# Tuning a minibinder against an FCD domain-containing protein

The target is an FCD domain-containing protein from Actinomycetes.

Target sequence: MAVRIRDALDPLLIEDALEHCSRAGLAQMRADIRCMATAVEAQDPVAFVRSNWQLHASIARISPNELLRSVYLSLLDVVEVHTASVQPSLEMPLNEYIRSRLDLHRDLVEAVGRAGAPEARRLIKEHAVAGESARLVG

Starting minibinder sequence: GRPGTGAGRRRRRRRNRDILETLAVAFFTLAEMIDEAETLDELEDLEYVFAVLRALTDRVLAKLQEPELERAYARHKANVGRRIAAQRAALA

Predicted complex (target, then binder):
Amino acid sequence: MAVRIRDALDPLLIEDALEHCSRAGLAQMRADIRCMATAVEAQDPVAFVRSNWQLHASIARISPNELLRSVYLSLLDVVEVHTASVQPSLEMPLNEYIRSRLDLHRDLVEAVGRAGAPEARRLIKEHAVAGESARLVG
Amino acid sequence: GRPGTGAGRRRRRRRNRDILETLAVAFFTLAEMIDEAETLDELEDLEYVFAVLRALTDRVLAKLQEPELERAYARHKANVGRRIAAQRAALA
Repeated sequence: MAVRIRDALDPLLIEDALEHCSRAGLAQMRADIRCMATAVEAQDPVAFVRSNWQLHASIARISPNELLRSVYLSLLDVVEVHTASVQPSLEMPLNEYIRSRLDLHRDLVEAVGRAGAPEARRLIKEHAVAGESARLVG
Repeated sequence: GRPGTGAGRRRRRRRNRDILETLAVAFFTLAEMIDEAETLDELEDLEYVFAVLRALTDRVLAKLQEPELERAYARHKANVGRRIAAQRAALA
């Protein structure tokens, strides 16, 4: 639901991350990725959702645009409150889905960390499309 | 760039315009989601999202002070408002 609006804003946050990412910001995003990986290994989708949202929040916190950051974080709060009661409609096994999401997010974080702007922009678009395809195909 | 420099001012203006372009897409997406809402609870969540996006839009418009953009985004906001009213009536 609010995920579609979050997805629309993601490219703005990625542009800020590409420009403003510090070593500390990258370290936090990598820690969030490790939490996501742990959730995948444990086959724990609740932990996966929480760590995924933590990663999105960490990305947003890099932005120096206080208003954009505040709006994005507010949208994340709405998504978190309501996602616990919503399960994605999937045609593939849940473990395969969350593993593919992990891989995509890990690649995105690393692209931001090396200032690989074309790759980061491609990945954030793929992030939105892959999420929609899983829902639509279900 | 630093606030007040020519280069910094042009960068911030371009950034604000990019934000508005994204918000136009977001308002269109929001209107579609409102039409698809099946419960009043879902609609209330979308109304909150509208309020949050409107706040950002209004602040960015205030920085740009371009009347044609103000009129265009007034139309976007009015469209979403009409969709909310229509969907609320349908779900009542």

Every structure and binding effect described here is a computed prediction, not a measurement.

## The Asn65 loop and nearby helices

Mutant 1 changes binder isoleucine 19 to tryptophan and aspartate 45 to threonine. Ile19, in helix 1, rests against target Leu12, while Asp45, in helix 2, hydrogen-bonds to target His82. Would this pair count as affinity-maturing?

Prediction: Yes, modelled affinity improves greatly, and this becomes the working design. The binder shifts position: Trp19 meets target Leu67, Trp19 and Thr22 hydrogen-bond to target Asn65, and Thr45 reaches target Met1. Binder Arg14 takes over from Arg11 in a salt bridge to target Glu19. The new seating may explain the gain, but neither substitution can claim it alone.

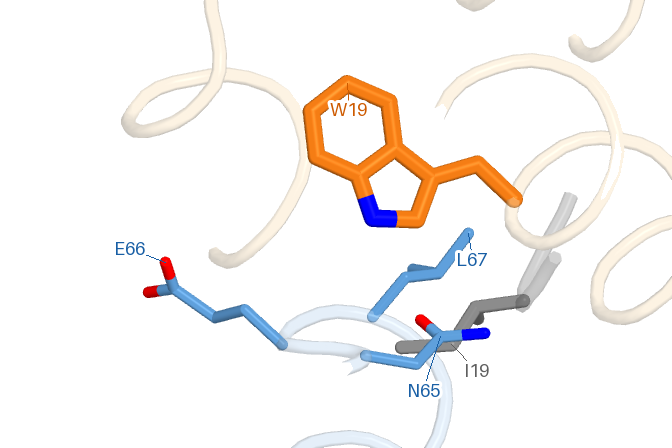
Isoleucine 19 to tryptophan near target Asn65, Glu66 and Leu67, with the old binder overlaid on the new pose (old side chain gray, new orange, target residues blue). In every panel, a dashed line is a polar contact in that particular model; the text goes by what most predictions agree on, which may be fewer bonds.

Mutant 2 changes valine 25 to glutamine and leucine 61 to tyrosine. Val25, in helix 1, nestles among target Ala8, Leu9 and Leu12; Leu61, in helix 2, grazes target Leu67. How does its binding compare with the working design's?

Prediction: It is expected to bind far worse. Gln25 keeps only Leu12, and Tyr61 finds no lasting partner. A polar amide on a greasy patch is a plausible cause, though the pair leaves the blame unsettled.

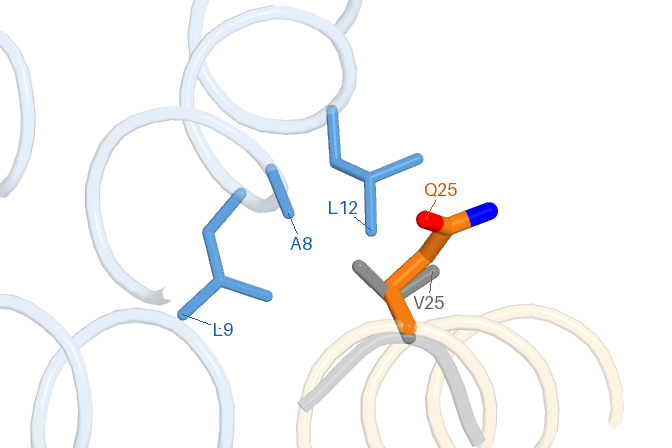
Valine 25 to glutamine, with target Ala8, Leu9 and Leu12.

Mutant 3 changes tyrosine 48 to phenylalanine in helix 2, where the tyrosine brushes target His82. Does this push affinity up or down?

Prediction: Neither direction, it seems, so Tyr48 stays. Phe48 makes no stable contact with the target, and the lost hydroxyl apparently contributes little.

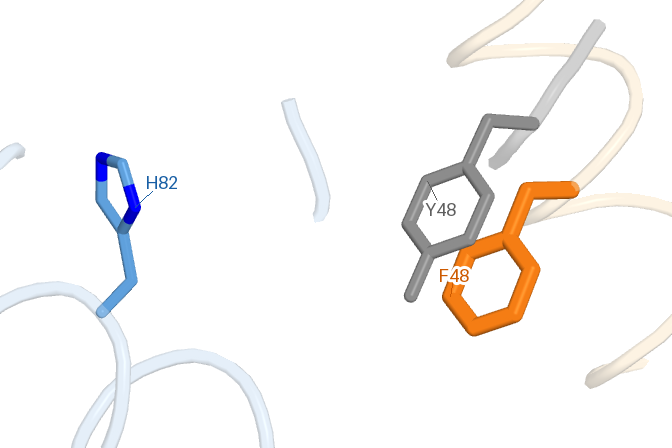
Tyrosine 48 to phenylalanine, with target His82.

Mutant 4 changes aspartate 18 to glutamine in helix 1, just within reach of target Asn65. Which way does affinity shift?

Prediction: Affinity is likely unchanged, and Asp18 stays. Gln18 skims Asn65 just as lightly, suggesting that the charge matters little at this edge.

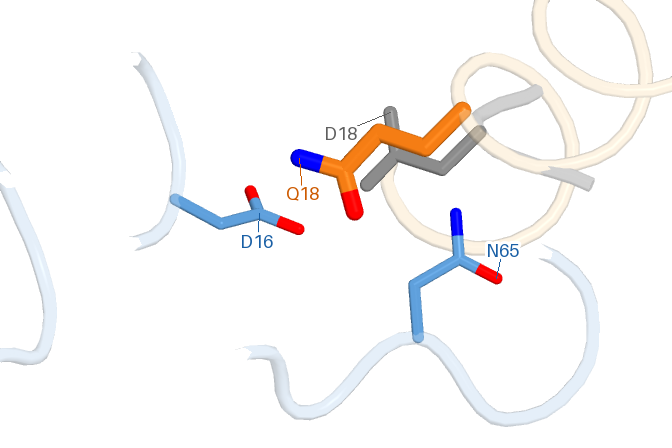
Aspartate 18 to glutamine, with target Asp16 and Asn65.

## The target's N-terminal helix

Mutant 5 changes methionine 33 to alanine and asparagine 79 to histidine. Met33, in helix 1, lies across target Met1, Arg4 and Ile5; Asn79, in helix 3, has no regular contact with the target. Is this a gain or a loss for binding?

Prediction: Seemingly a loss, and the pair is dropped. Ala33 reaches only Met1, binder Thr45 loses its own contact with that residue, and His79 stays out of the interface. Alanine probably leaves a hydrophobic space underfilled, although its effect is not isolated.

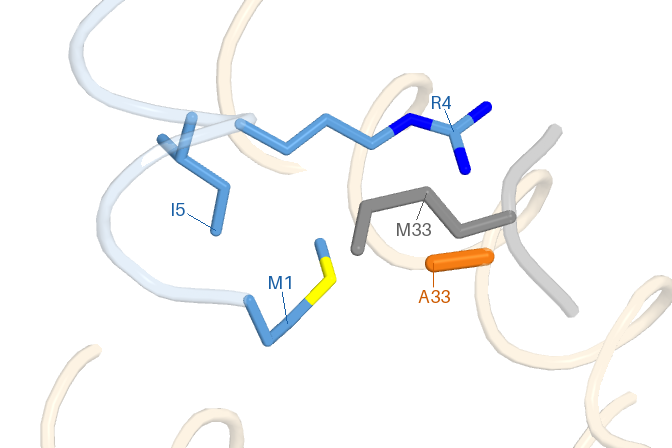
Methionine 33 to alanine, with target Met1, Arg4 and Ile5.

Mutant 6 changes leucine 30 to isoleucine and glutamate 36 to isoleucine, both in helix 1. Leu30 touches target Ile5, and Glu36 forms a salt bridge with target Arg4. Would you expect the binder's hold to loosen?

Prediction: Yes, the modelled hold loosens sharply, so neither is kept. Ile30 still meets Ile5, but Ile36 hardly reaches Arg4 and cannot pair with its charge. The lost bridge is a likely cause, though isoleucine's branching near the backbone could also disfavor the helix at either site.

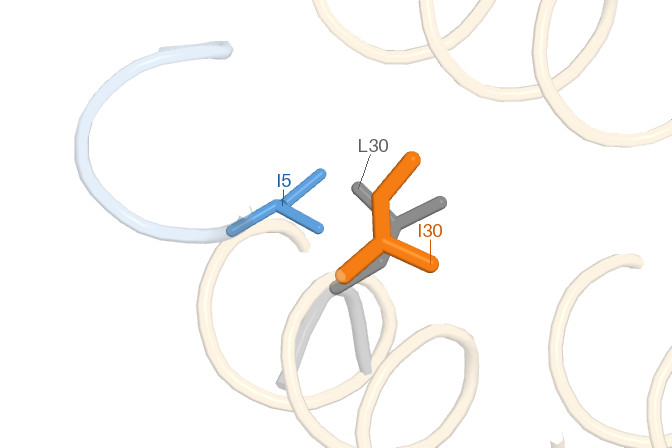
Leucine 30 to isoleucine, with target Ile5.

Mutant 7 changes valine 49 to isoleucine in helix 2. Val49 makes only glancing contact with target Met1 and Ile5. Is this an affinity-maturing substitution?

Prediction: Yes, computed affinity improves, and Ile49 joins the working design. It settles against target Met1 and Ala2. Its extra carbon may close a small gap, at least in this version of the interface.

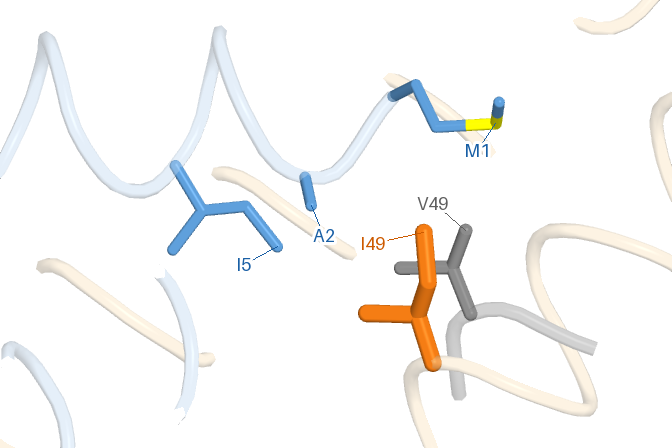
Valine 49 to isoleucine, with target Met1, Ala2 and Ile5.

Mutant 8 changes threonine 29 to tyrosine in helix 1, where Thr29 fits against target Arg4, Ile5 and Ala8. How does the binder now compare with the working design?

Prediction: It binds worse in the model, so Thr29 stays. Tyr29 retains only Ala8, and new contacts elsewhere, such as binder Leu53 with target Val71, do not compensate. The ring is probably too bulky for a spot so close to the target helix.

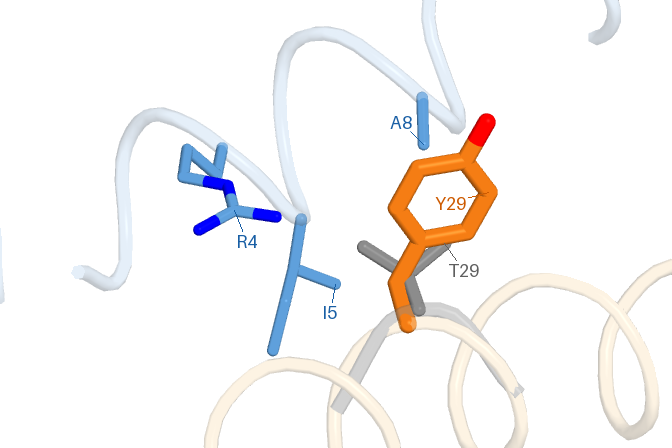
Threonine 29 to tyrosine, with target Arg4, Ile5 and Ala8.

Mutant 9 changes valine 25 to glutamine alone, at the site facing target Ala8, Leu9 and Leu12. In your opinion, does affinity go up or down?

Prediction: Down, by a large computed margin, and Val25 stays. Gln25 holds no lasting contact with the target. This substitution is therefore damaging even without Tyr61, probably because burying an amide costs it hydrogen bonds to water that these nonpolar side chains cannot replace.

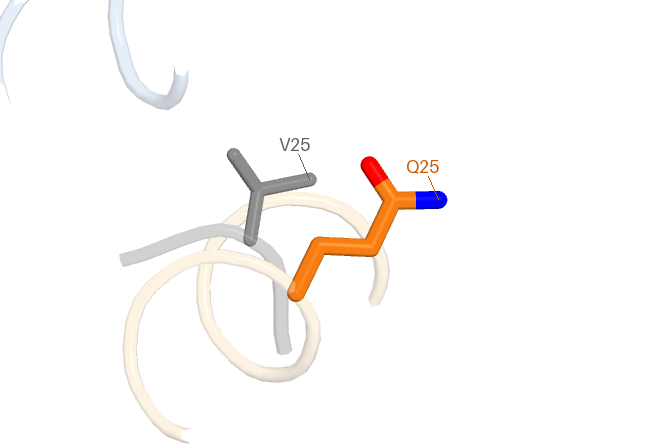
Valine 25 to glutamine, with the old binder overlaid on the new pose and no target residue near enough to draw.

Mutant 10 changes methionine 33 to isoleucine, replacing the side chain that spans target Met1, Arg4 and Ile5. In which direction does affinity move?

Prediction: Neither; it likely holds level, and Met33 stays. Ile33 reaches the same target residues. Read alongside the alanine in mutant 5, this suggests that sufficient hydrophobic bulk matters more here than exact shape.

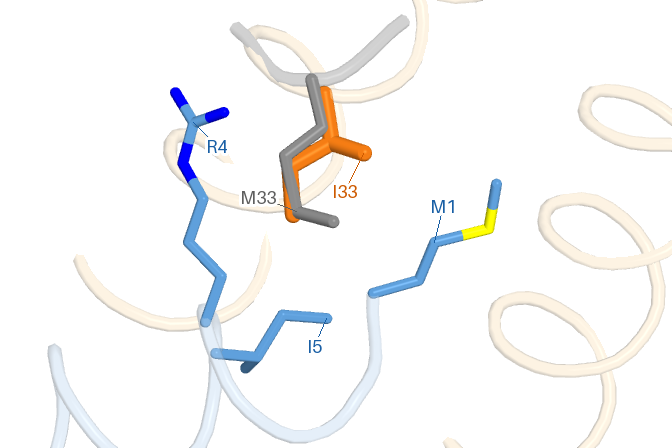
Methionine 33 to isoleucine, with target Met1, Arg4 and Ile5.

## The Ser70 and Leu12 flanks

Mutant 11 changes leucine 56 to histidine in helix 2, where Leu56 leans on target Ser74. Would you call this a gain or a loss?

Prediction: Seemingly a gain, and His56 enters the working design. It keeps the Ser74 contact and adds a hydrogen bond to target Ser70, while binder Leu53 comes against target Leu75. A polar side chain plausibly suits these serines because it can engage their hydroxyls, which leucine cannot.

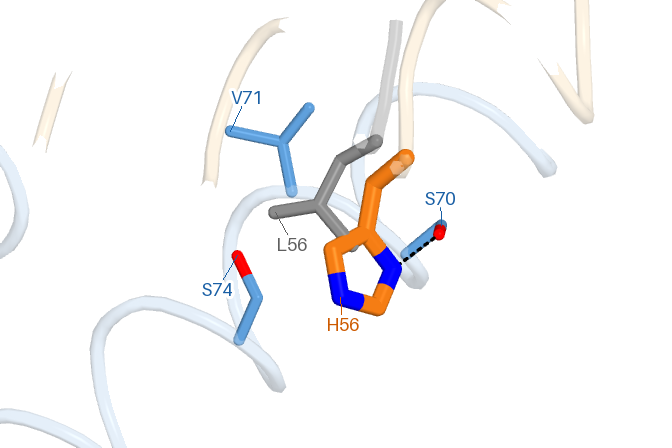
Leucine 56 to histidine, with target Ser70, Val71 and Ser74.

Mutant 12 changes valine 25 to phenylalanine, again opposite target Ala8, Leu9 and Leu12. Would this loosen the binder's hold?

Prediction: No, the expected hold is about the same, and Val25 stays. Phe25 contacts only Leu12, yet avoids the penalty seen with glutamine. The position seems to care more about hydrophobic character than size.

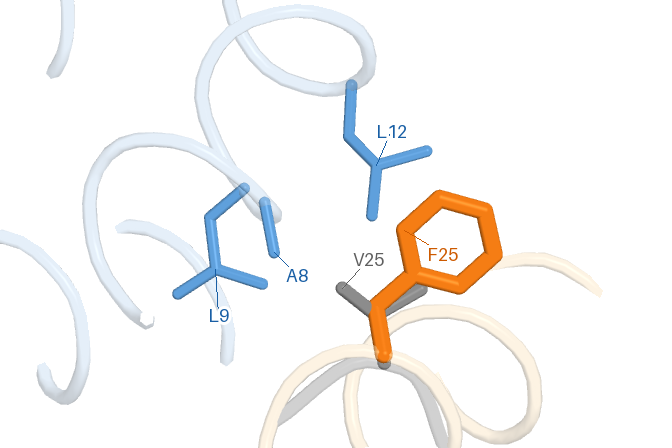
Valine 25 to phenylalanine, with target Ala8, Leu9 and Leu12.

Mutant 13 changes isoleucine 49 to valine and histidine 56 to asparagine. Ile49 sits against target Met1 and Ala2; His56 hydrogen-bonds to target Ser70 and touches Ser74. Does this pair mature affinity?

Prediction: No, modelled affinity stays flat, and the working design stands. Val49 only skims target Ala2, Ile5 and Leu75. Asn56 hydrogen-bonds to both serines and touches target Val71. That fits a preference for hydrogen bonding at position 56, though the substitutions could be offsetting each other.

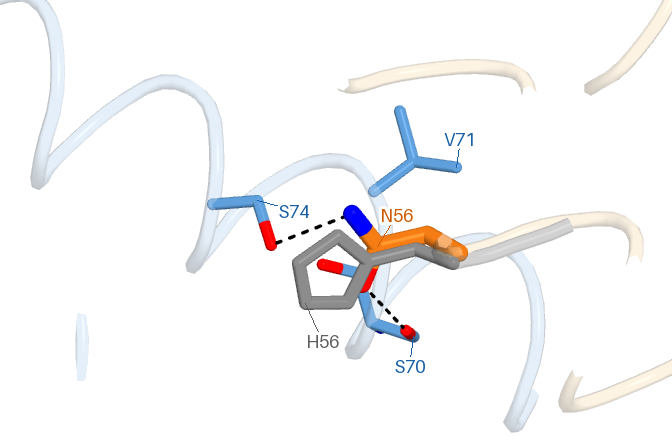
Histidine 56 to asparagine, with target Ser70, Val71 and Ser74.

## Around target Leu67 and Met1

Mutant 14 changes tryptophan 19 to serine. Trp19 hydrogen-bonds to target Asn65 and lies along Asn65, Glu66 and Leu67. How does this binder compare with the working design?

Prediction: It is expected to bind comparably, and Trp19 stays. Ser19 makes only faint contact with Asn65 and Leu67, so the large ring seems to contribute less than its footprint suggests.

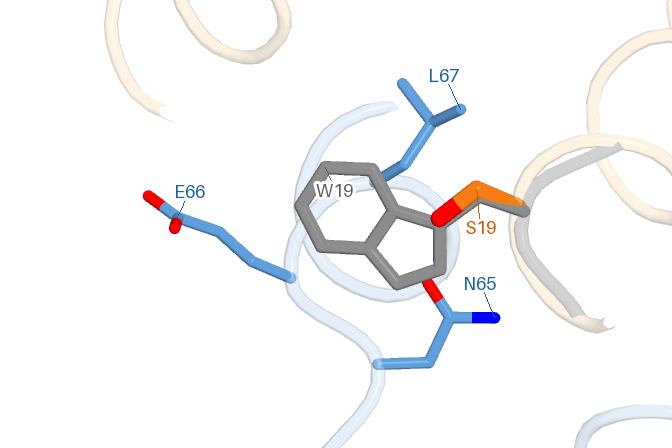
Tryptophan 19 to serine, with target Asn65, Glu66 and Leu67.

Mutant 15 changes isoleucine 49 to valine alone, shortening the side chain that meets target Met1 and Ala2. Does that push affinity up or down?

Prediction: Neither, it seems, and Ile49 stays. Val49 just brushes target Ile5 and Leu75. The advantage isoleucine shows in mutant 7 is not evident with His56 present, and the contacts do not explain why. The result also suggests that asparagine is a fair substitute for histidine in mutant 13.

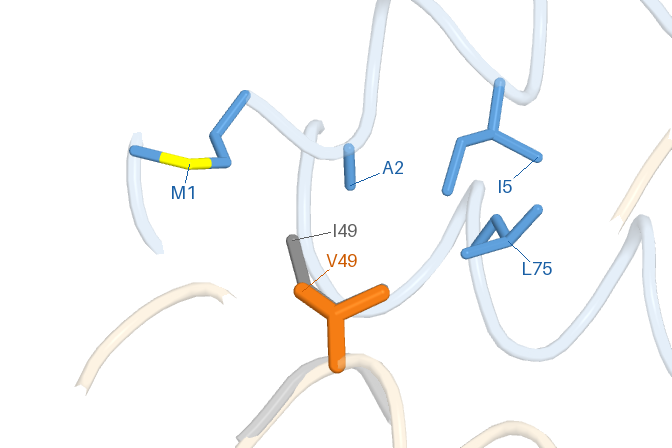
Isoleucine 49 to valine, with target Met1, Ala2, Ile5 and Leu75.

Mutant 16 changes tryptophan 19 to phenylalanine and leucine 46 to phenylalanine. Trp19 covers target Asn65 through Leu67, and Leu46, in helix 2, touches target Met1. Which way would you expect affinity to shift?

Prediction: It likely stays put, and neither substitution is kept. Phe19 contacts Asn65 and Leu67 without the hydrogen bond. Phe46 only grazes Met1, which also slips away from binder Glu42 and Ile49. Both sites appear to tolerate some rearrangement.

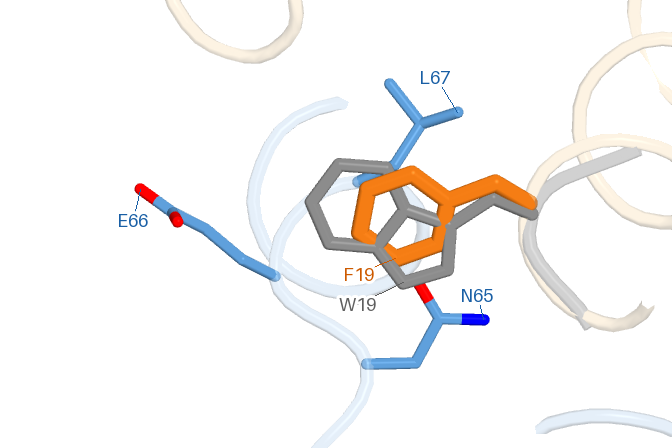
Tryptophan 19 to phenylalanine, with target Asn65, Glu66 and Leu67.

Mutant 17 changes glutamate 44 to arginine and threonine 57 to valine, both in helix 2. Glu44 has no consistent target partner, while Thr57 rests on target Leu67. Is it a gain or a loss, in your view?

Prediction: Seemingly a wash, so the pair is set aside. Arg44 is also unengaged, and Val57 keeps the Leu67 contact. The charge reversal probably falls outside the interface, and valine closely matches threonine's shape.

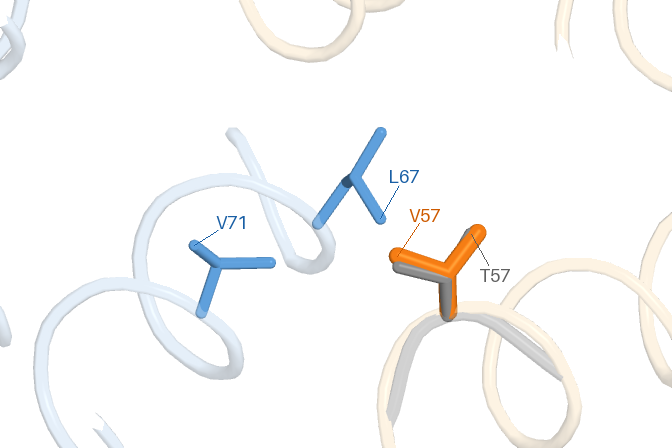
Threonine 57 to valine, with target Leu67 and Val71.

Mutant 18 changes tryptophan 19 to isoleucine, restoring the starting residue where the ring meets target Asn65, Glu66 and Leu67. Would you expect the hold to loosen?

Prediction: No, the computed hold is essentially unchanged, and Trp19 stays. Ile19 touches only Leu67. Tryptophan thus looks dispensable at this stage, which hints at a role for Thr45 in mutant 1, although that substitution is never tested alone.

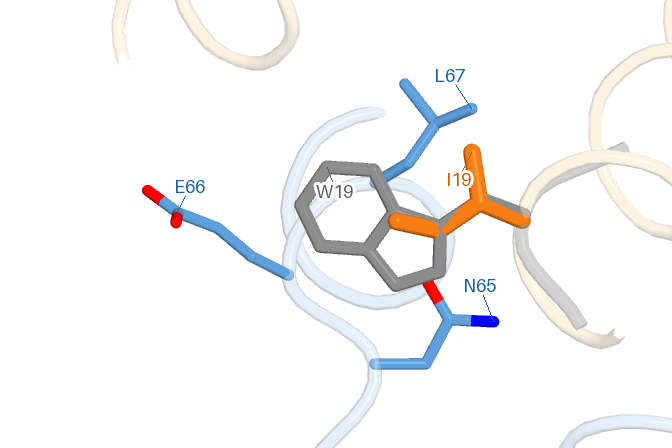
Tryptophan 19 to isoleucine, with target Asn65, Glu66 and Leu67.

## The interface as a whole

The best design is mutant 11, which is predicted to bind far better than the start and has a confidently modelled interface. It carries isoleucine 19 to tryptophan, aspartate 45 to threonine, valine 49 to isoleucine and leucine 56 to histidine.

Final sequence: GRPGTGAGRRRRRRRNRDWLETLAVAFFTLAEMIDEAETLDELETLEYIFAVLRAHTDRVLAKLQEPELERAYARHKANVGRRIAAQRAALA

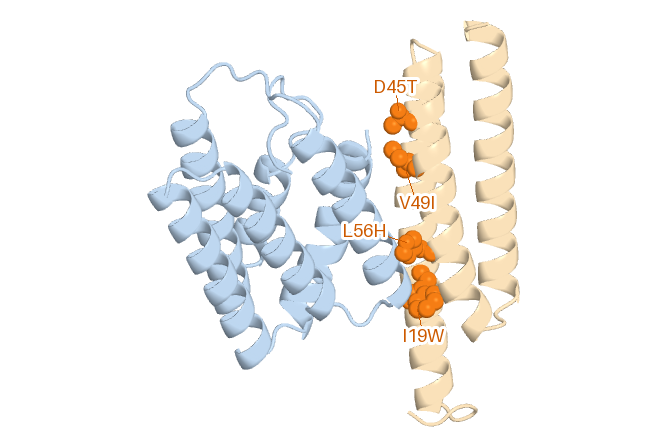
The final complex, with the target pale blue, the binder pale orange and side chains that differ from the start as orange spheres.

The predictions favor a binder whose helix 1 fits closely along the target's N-terminal helix. That means a hydrophobic residue at position 25, valine or phenylalanine, facing the patch around target Leu12. It also means a compact residue such as threonine at 29, and methionine or isoleucine at 33 to cover target Met1, Arg4 and Ile5. Binder Glu32 and Glu36 pair with target Arg4, and Leu30 and Glu36 are best retained, since replacing them together is costly.

On helix 2, the predictions favor a hydrogen-bonding side chain at 56, histidine or apparently asparagine, opposite target Ser70 and Ser74. Thr45 and Ile49 are reasonable choices beside target Met1, though threonine's contribution is inferred and isoleucine's depends on context. Position 19 in helix 1 accepts large and small residues alike once the rest is in place.

The changes to avoid, by these predictions, are a polar amide at 25, a bulky ring at 29 and, less certainly, a very small residue at 33 or the loss of the negative charge at 36.